Biochemist: The target is a putative N-acetyltransferase domain protein from Eubacteriales: MQIKHFDTLPEDAVFIRKEVFVKEQGFKNEFDEKDNEAHFLVGYENGSPVATCRIFYDTAKSIYIFGRIAVLKPYRGTGLGSLLLTEAQSYVTAKNAAKIGISAQVRAAGFYETLGFVRQGEEYLEENCPHIYMEKTL

The starting design is a 68-residue minibinder: GVEPSPEMREAFAKLPEKTKRMLRALQDPNIDVDPEDFKEFMKLFKSMSPEQQAAWLELAKEMAAAEQ

Here is the predicted structure of the unmutated complex.
Amino acid sequence: MQIKHFDTLPEDAVFIRKEVFVKEQGFKNEFDEKDNEAHFLVGYENGSPVATCRIFYDTAKSIYIFGRIAVLKPYRGTGLGSLLLTEAQSYVTAKNAAKIGISAQVRAAGFYETLGFVRQGEEYLEENCPHIYMEKTL
Amino acid sequence: GVEPSPEMREAFAKLPEKTKRMLRALQDPNIDVDPEDFKEFMKLFKSMSPEQQAAWLELAKEMAAAEQ
Repeated sequence: MQIKHFDTLPEDAVFIRKEVFVKEQGFKNEFDEKDNEAHFLVGYENGSPVATCRIFYDTAKSIYIFGRIAVLKPYRGTGLGSLLLTEAQSYVTAKNAAKIGISAQVRAAGFYETLGFVRQGEEYLEENCPHIYMEKTL
Repeated sequence: GVEPSPEMREAFAKLPEKTKRMLRALQDPNIDVDPEDFKEFMKLFKSMSPEQQAAWLELAKEMAAAEQ
């Protein structure tokens, strides 16, 4: 998988986020103002966009937040999400990040745990989907 | 990686589909799994040896790749 970095929301990330979060999962408010200040990664298989994530800095928490982590359905189960987040971690490490935060869907918490994230606090709902905040110390 | 034994391959083939799905869900997000089942699976999975964990994850990757 080839990974590309973007400082503005690329069309390939929009496509993947619509397929996964809007069409498949039914989220209504997928895009938000953080998209105007974030860094984006897109992973490609044979020139086709297959995975994406978003990175922004939360000034209130003084932490980089990973979000909008998606792998297109046909490409799931071979570790492309892990490769993408490893690259995202390298990006923020180069910026001297001490921690990473994620508002994770609870059903994906096990995936983030394999990458060293730890659950923080209680579960909460976002658009009727259970979430939990997680952090990884670098 | 770890090359799974023929015995591990046979054992993997006999796993419930729900268990195979949870092994795949450890490697990528966005796989639909019941959160309570996944939480209990993670306890069991983390109790395994690193060699067993690696072998089961490799077999799950092979299955997912064959479906692509």

How does it sit?

Structural biologist: Every structure and binding outcome here comes from computation, not experiment. A binder loop lies against the target, with Asp28 hydrogen-bonding to the backbone from Gly77 to Gly81, Pro29 resting against Ile69, Val71 and Phe111, and Asn30 bonding to the backbone of Ile69 and Val71. Binder Leu26 and Phe38 meet the target helix around Gly110, while the binder's C-terminal region follows target Pro74 to Thr78. This is our template until a design improves on it.

Biochemist: What does N30E do in that loop?

Structural biologist: It is expected to reduce affinity sharply. Besides its backbone hydrogen bonds, Asn30 touches target Val20 and Arg76. With glutamate, the binder cannot be placed reliably. The longer, charged side chain lacks the amide's hydrogen-bond donor, which probably makes it a poor partner for this stretch of backbone.

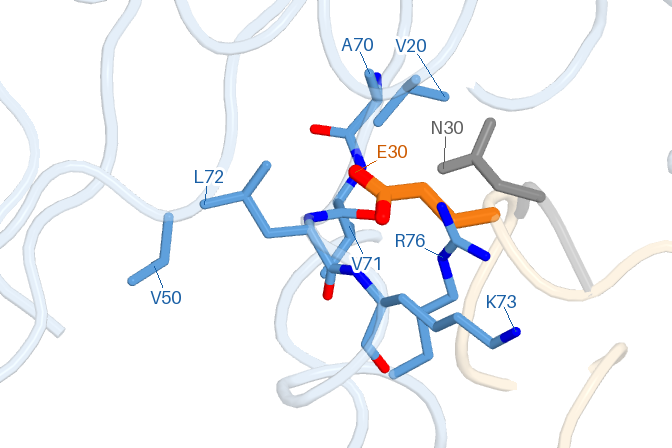
N30E laid onto the template's pose near target Val20, Val71 and Arg76, with the old side chain gray, the new one orange and target residues blue. Here and below, any dashes link polar atoms that lie close in one sampled model; the text counts only contacts that most of the models share.

Biochemist: And Q68E, at the C-terminus?

Structural biologist: That mutation is predicted to be deleterious. Gln68 lies against target Pro74 and Tyr75 and hydrogen-bonds to their backbone, whereas glutamate only grazes Pro74. The side chains are similar in shape, so the likely loss is the amide's ability to donate to backbone carbonyls.

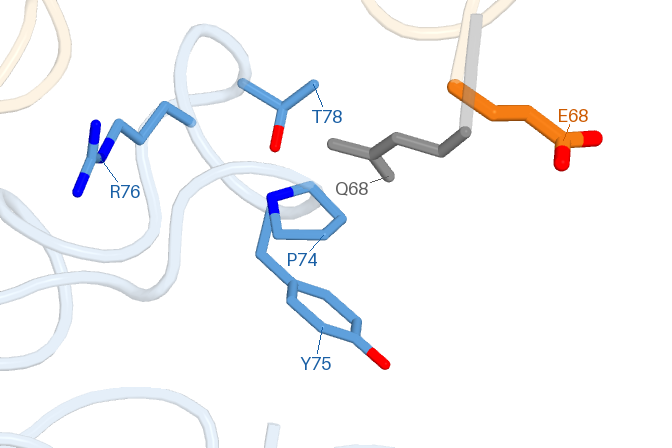
Q68E beside target Pro74, Tyr75 and Arg76.

Biochemist: What about K61R, in helix 4?

Structural biologist: It is predicted to be neutral, so Lys61 stays. Arginine keeps the positive charge and leans on target Thr78 as lysine does. Binder Phe38 loses its contact with target Arg107, and Gln68 its packing against Tyr75, at no apparent cost.

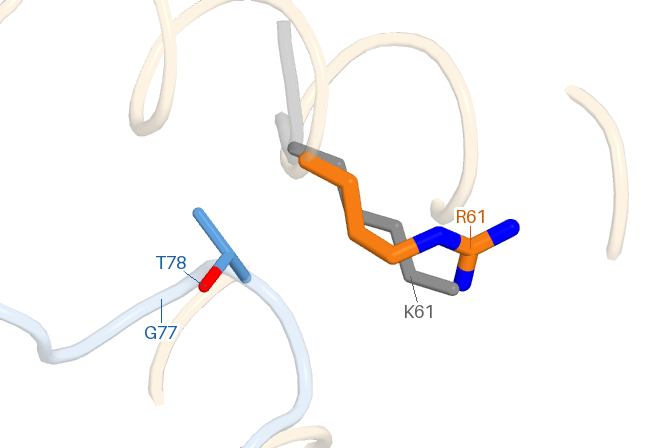
K61R with target Gly77 and Thr78.

Biochemist: How does P35F fare, in helix 3?

Structural biologist: Affinity is expected to fall. Pro35 only brushes target Val106 and Arg107, and phenylalanine leaves the binding pose uncertain. Such light contacts explain little, though the ring may be too bulky, or proline may help shape the helix's start.

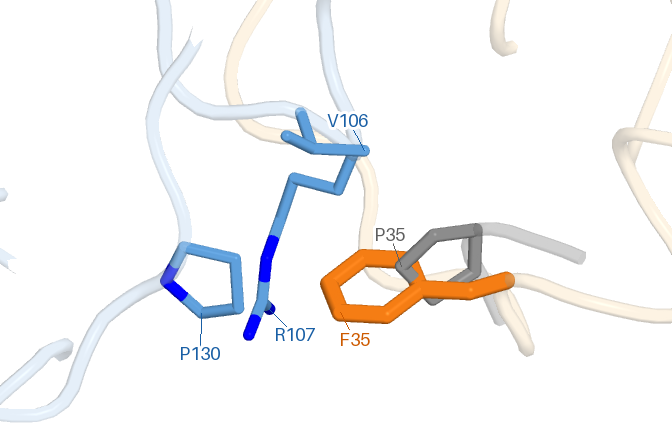
P35F near target Val106, Arg107 and Pro130.

Biochemist: And F38Q, further along that helix?

Structural biologist: It is expected to enhance affinity, and this design becomes the template. Phe38 rests against target Arg107 and Gly110, while glutamine hydrogen-bonds to their backbone. Binder Lys39 also gains a salt bridge to target Glu123, although it now touches the like-charged Arg119. Exposed backbone may suit an amide better than an aromatic ring.

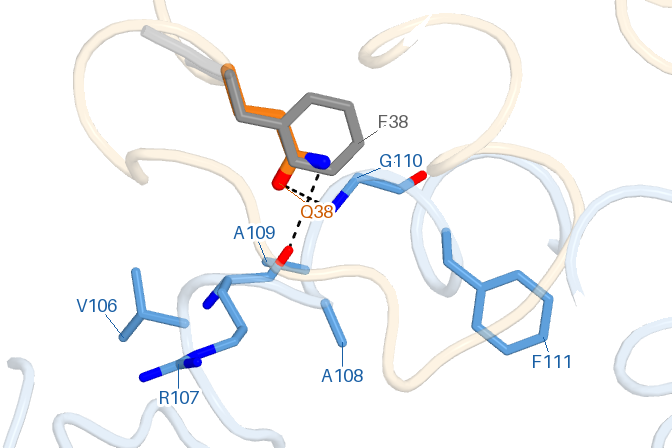
F38Q alongside target Arg107 and Gly110.

Biochemist: What does N30E do with Gln38 in place?

Structural biologist: It is again predicted to be strongly deleterious. Asn30 has the same bonds to target Ile69 and Val71 in this template, and glutamate again yields no dependable pose. The change in helix 3 does not appear to compensate.

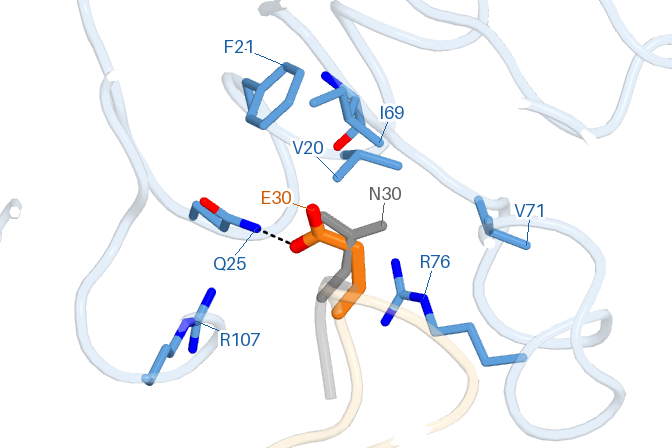
N30E among target Val20, Ile69, Val71 and Arg76.

Biochemist: Suppose Q38N and K61E come together?

Structural biologist: A large drop in affinity is expected. Asn38 merely skims target Val106, Arg107 and Gly110, without glutamine's hydrogen bonds, and binder Pro35 loses its packing against Arg107. Glu61 still meets target Thr78. Asparagine may be too short, but the charge reversal at position 61 could also contribute.

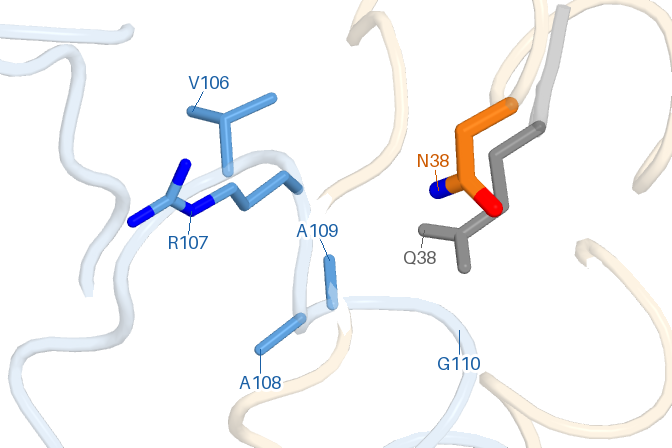
Q38N with target Val106, Arg107 and Gly110.

Biochemist: And Q38D alone?

Structural biologist: The prediction is strongly deleterious. Aspartate holds no stable contact where glutamine bonds to the target backbone. Binder Pro35 also comes away from target Val106 and Arg107, and the Leu26 backbone loses its bond to target Thr114. A short acid plausibly lacks both the reach and the donor group for this site.

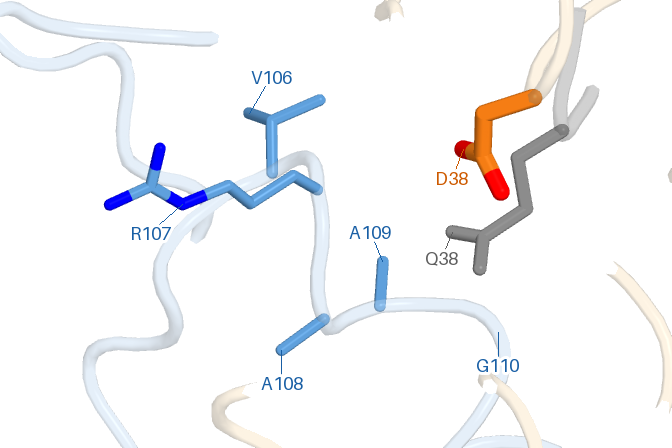
Q38D beside target residues Val106 to Gly110.

Biochemist: What happens with Q27F, in helix 2?

Structural biologist: It is expected to reduce affinity greatly. Phenylalanine keeps this position's backbone bond to target Ser82 and adds contact with Gly77. However, binder Asp28 loses contacts with target Gly79 and Leu80, and Pro29 with Val71. Despite some new packing elsewhere, the ring seems to disturb how the adjoining loop sits.

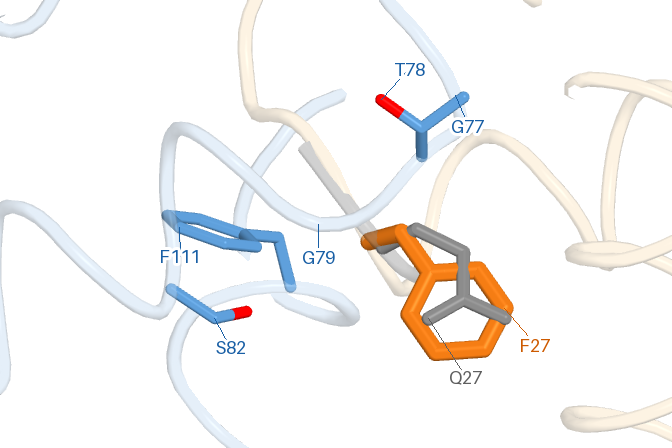
Q27F near target Gly77, Gly79 and Ser82.

Biochemist: How about D28L with K61Q?

Structural biologist: Together they are predicted to be highly deleterious. In the template, Asp28 bonds to the backbone of the target's glycine-rich stretch and Lys61 touches Thr78, but this design has no trustworthy placement. A bulky hydrophobic leucine may fit that polar site badly, though neither mutation is isolated.

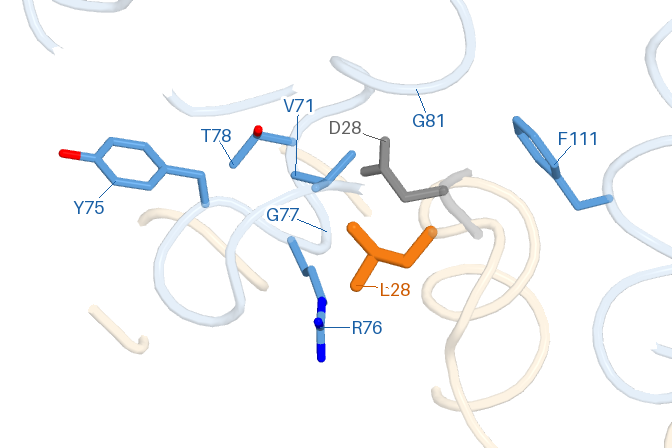
D28L among target Arg76, Gly77, Thr78 and Gly81.

Biochemist: And P29Q in the loop, with K46L in helix 3?

Structural biologist: Predicted affinity falls steeply. Pro29 normally covers a hydrophobic patch of target Ile69, Val71 and Phe111, and Lys46 forms a salt bridge with target Glu113. The mutations put a polar group at the first site and remove the charge from the second, and no clear pose emerges. Either could be responsible.

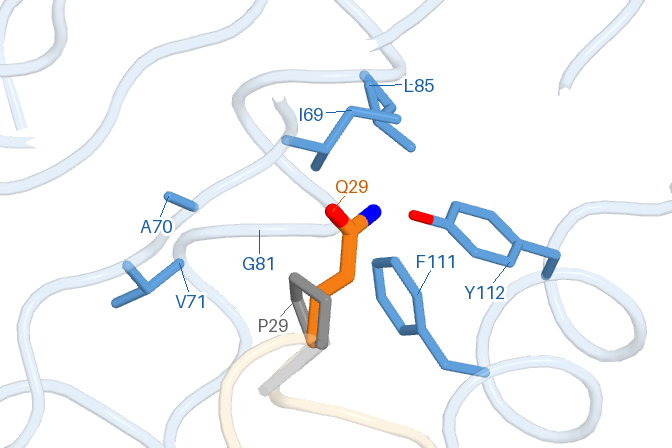
P29Q laid onto the template's pose, with target Ile69, Val71 and Phe111.

Biochemist: What does the loop mutation V33N do?

Structural biologist: It is expected to leave affinity about the same and is not kept. Valine has only a glancing contact with target Arg107, whereas asparagine hydrogen-bonds to its backbone. Meanwhile, binder Leu26 and Gln27 lose their backbone bonds to target Thr114 and Ser82, so gains and losses may cancel.

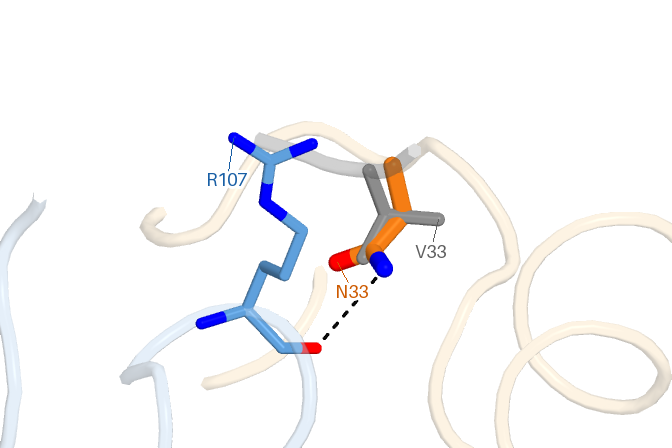
V33N next to target Arg107.

Biochemist: And Q27F combined with Q38E?

Structural biologist: That pair is predicted to be severely deleterious. The template bonds to target Ser82, Arg107 and Gly110 through these positions, but the new design cannot be positioned with confidence. Q27F alone already carries a large predicted penalty, so this says little about glutamate at 38.

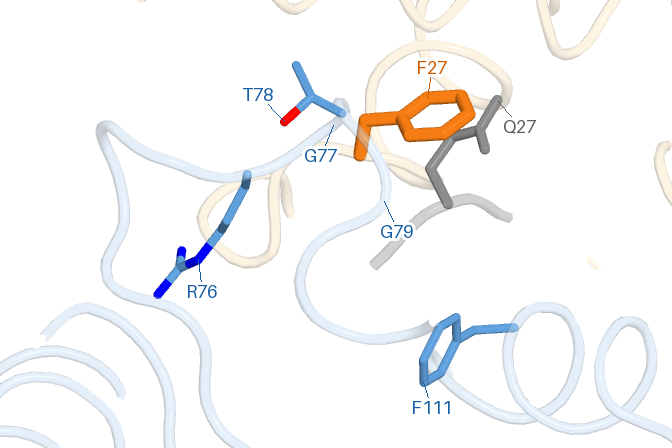
Q27F laid onto the template's pose, near target Gly77, Thr78 and Gly79.

Biochemist: What about two serines in the loop, D28S and I31S?

Structural biologist: They are predicted to be beneficial, and both join Gln38 in the template. Ser28 stays against target Arg76 but gives up aspartate's backbone hydrogen bonds. Ile31 also touches Arg76, whereas Ser31 just brushes Arg107. Binder Asn30 gains contact with target Ala70, while the backbones of Leu26, Gln27 and Asn30 lose bonds to the target. These contacts do not explain the gain. Smaller, uncharged residues may let the loop settle more easily, but neither serine can take the credit alone.

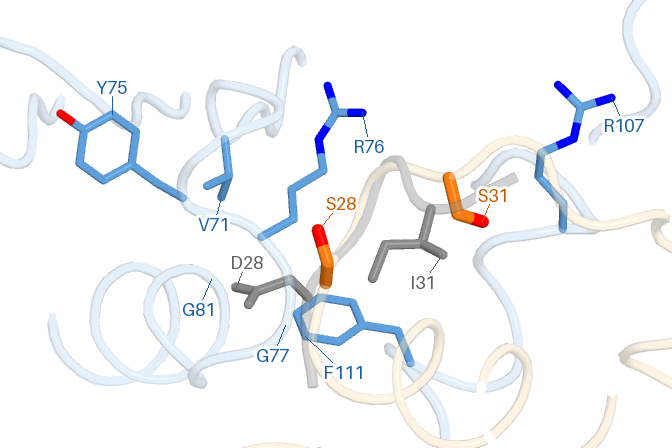
D28S and I31S with target Arg76, Gly77 and Arg107.

Biochemist: How does N30W fare on that template?

Structural biologist: It is expected to weaken binding markedly. Asn30 fits against target Val20, Ala70 and Arg76 while bonding to Ile69 and Val71, and tryptophan leaves the pose unresolved. Together with glutamate, this suggests a site that needs both asparagine's small size and its amide.

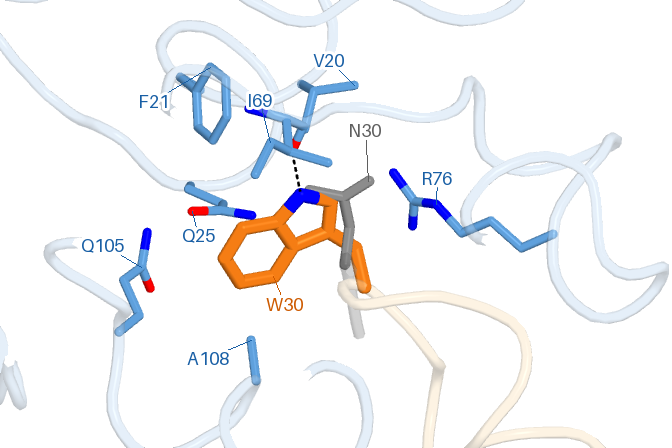
N30W among target Val20, Phe21, Ile69 and Arg76.

Biochemist: And Q38W?

Structural biologist: A large loss of affinity is predicted. In this template Gln38 only grazes target Arg107, so its earlier hydrogen bonds cannot be the whole story. Tryptophan lightly touches Arg107 and Gly110, and binder Pro35 loses its packing against Arg107. The large ring may shift helix 3, though the contacts change little for so big an effect.

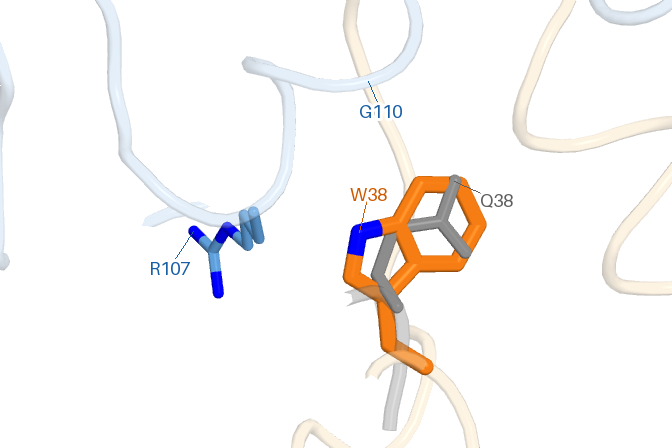
Q38W beside target Arg107 and Gly110.

Biochemist: What does Q27N do?

Structural biologist: This mutation is expected to enhance affinity and enters the template. Asparagine lies against target Gly77, as glutamine now does. Elsewhere, binder Pro29 gains contact with target Gly81 and Lys39 with Val106, although binder Glu36 approaches the like-charged Glu123. Considering phenylalanine's result here, a compact side chain may give the loop more room to seat itself.

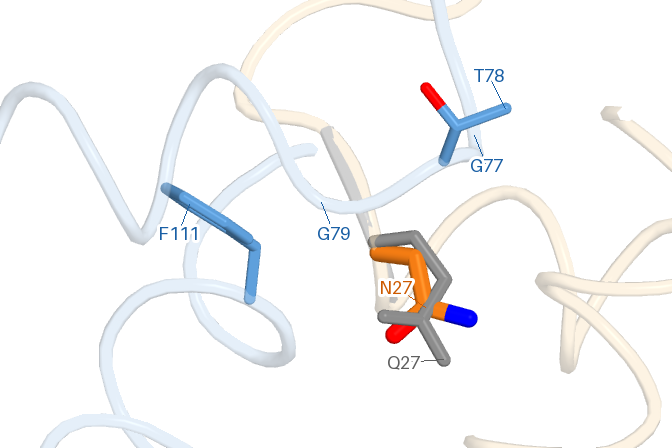
Q27N near target Gly77, Thr78 and Gly79.

Biochemist: And L57S, in helix 4?

Structural biologist: It is predicted to be deleterious, so leucine stays. Leu57 rests on target Thr114, while serine makes no lasting contact, and binder Met42 loses its packing against target Glu113. Leucine's hydrophobic bulk probably supports this edge of the interface.

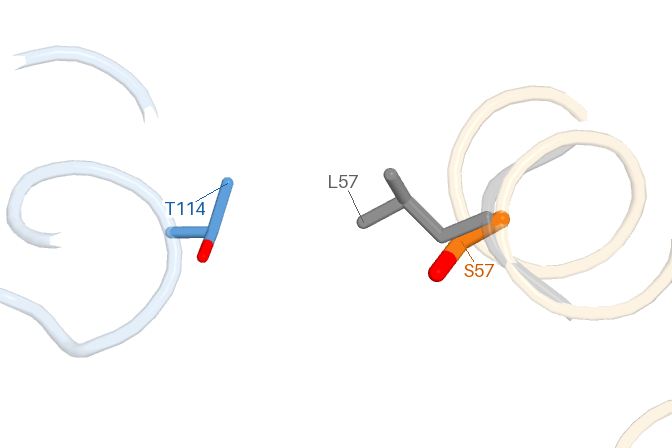
L57S next to target Thr114.

Biochemist: Which design is best overall?

Structural biologist: The one carrying Q27N, D28S, I31S and F38Q, which has a confidently modelled interface and is predicted to bind far better than the start: GVEPSPEMREAFAKLPEKTKRMLRALNSPNSDVDPEDQKEFMKLFKSMSPEQQAAWLELAKEMAAAEQ

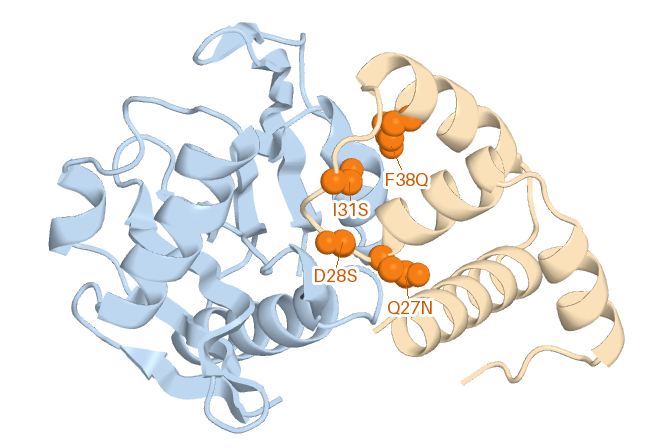
The final complex, with the target pale blue, the binder pale orange and the side chains of Asn27, Ser28, Ser31 and Gln38 as orange spheres.

Biochemist: So what does this target want from a binder?

Structural biologist: The predictions favor a compact central loop, with Pro29 on the hydrophobic patch of target Ile69, Val71 and Phe111, and Asn30 offering a small amide to the adjacent backbone. Around them, small polar residues do well: asparagine at 27, and serines at 28 and 31 as a pair. Glutamine is the preferred residue among those tried at 38, though it is not a prominent contact in the final complex.

Further out, the predictions favor hydrophobic Leu57 against target Thr114 and the Gln68 amide at the backbone near target Pro74. They also retain Pro35 against target Val106 and Arg107, and salt bridges from Lys39 and Lys46 to target Glu123 and Glu113, although neither bridge is tested alone. They argue against large aromatics at 27, 30, 35 and 38, glutamate at 30 or 68, aspartate at 38, and serine at 57.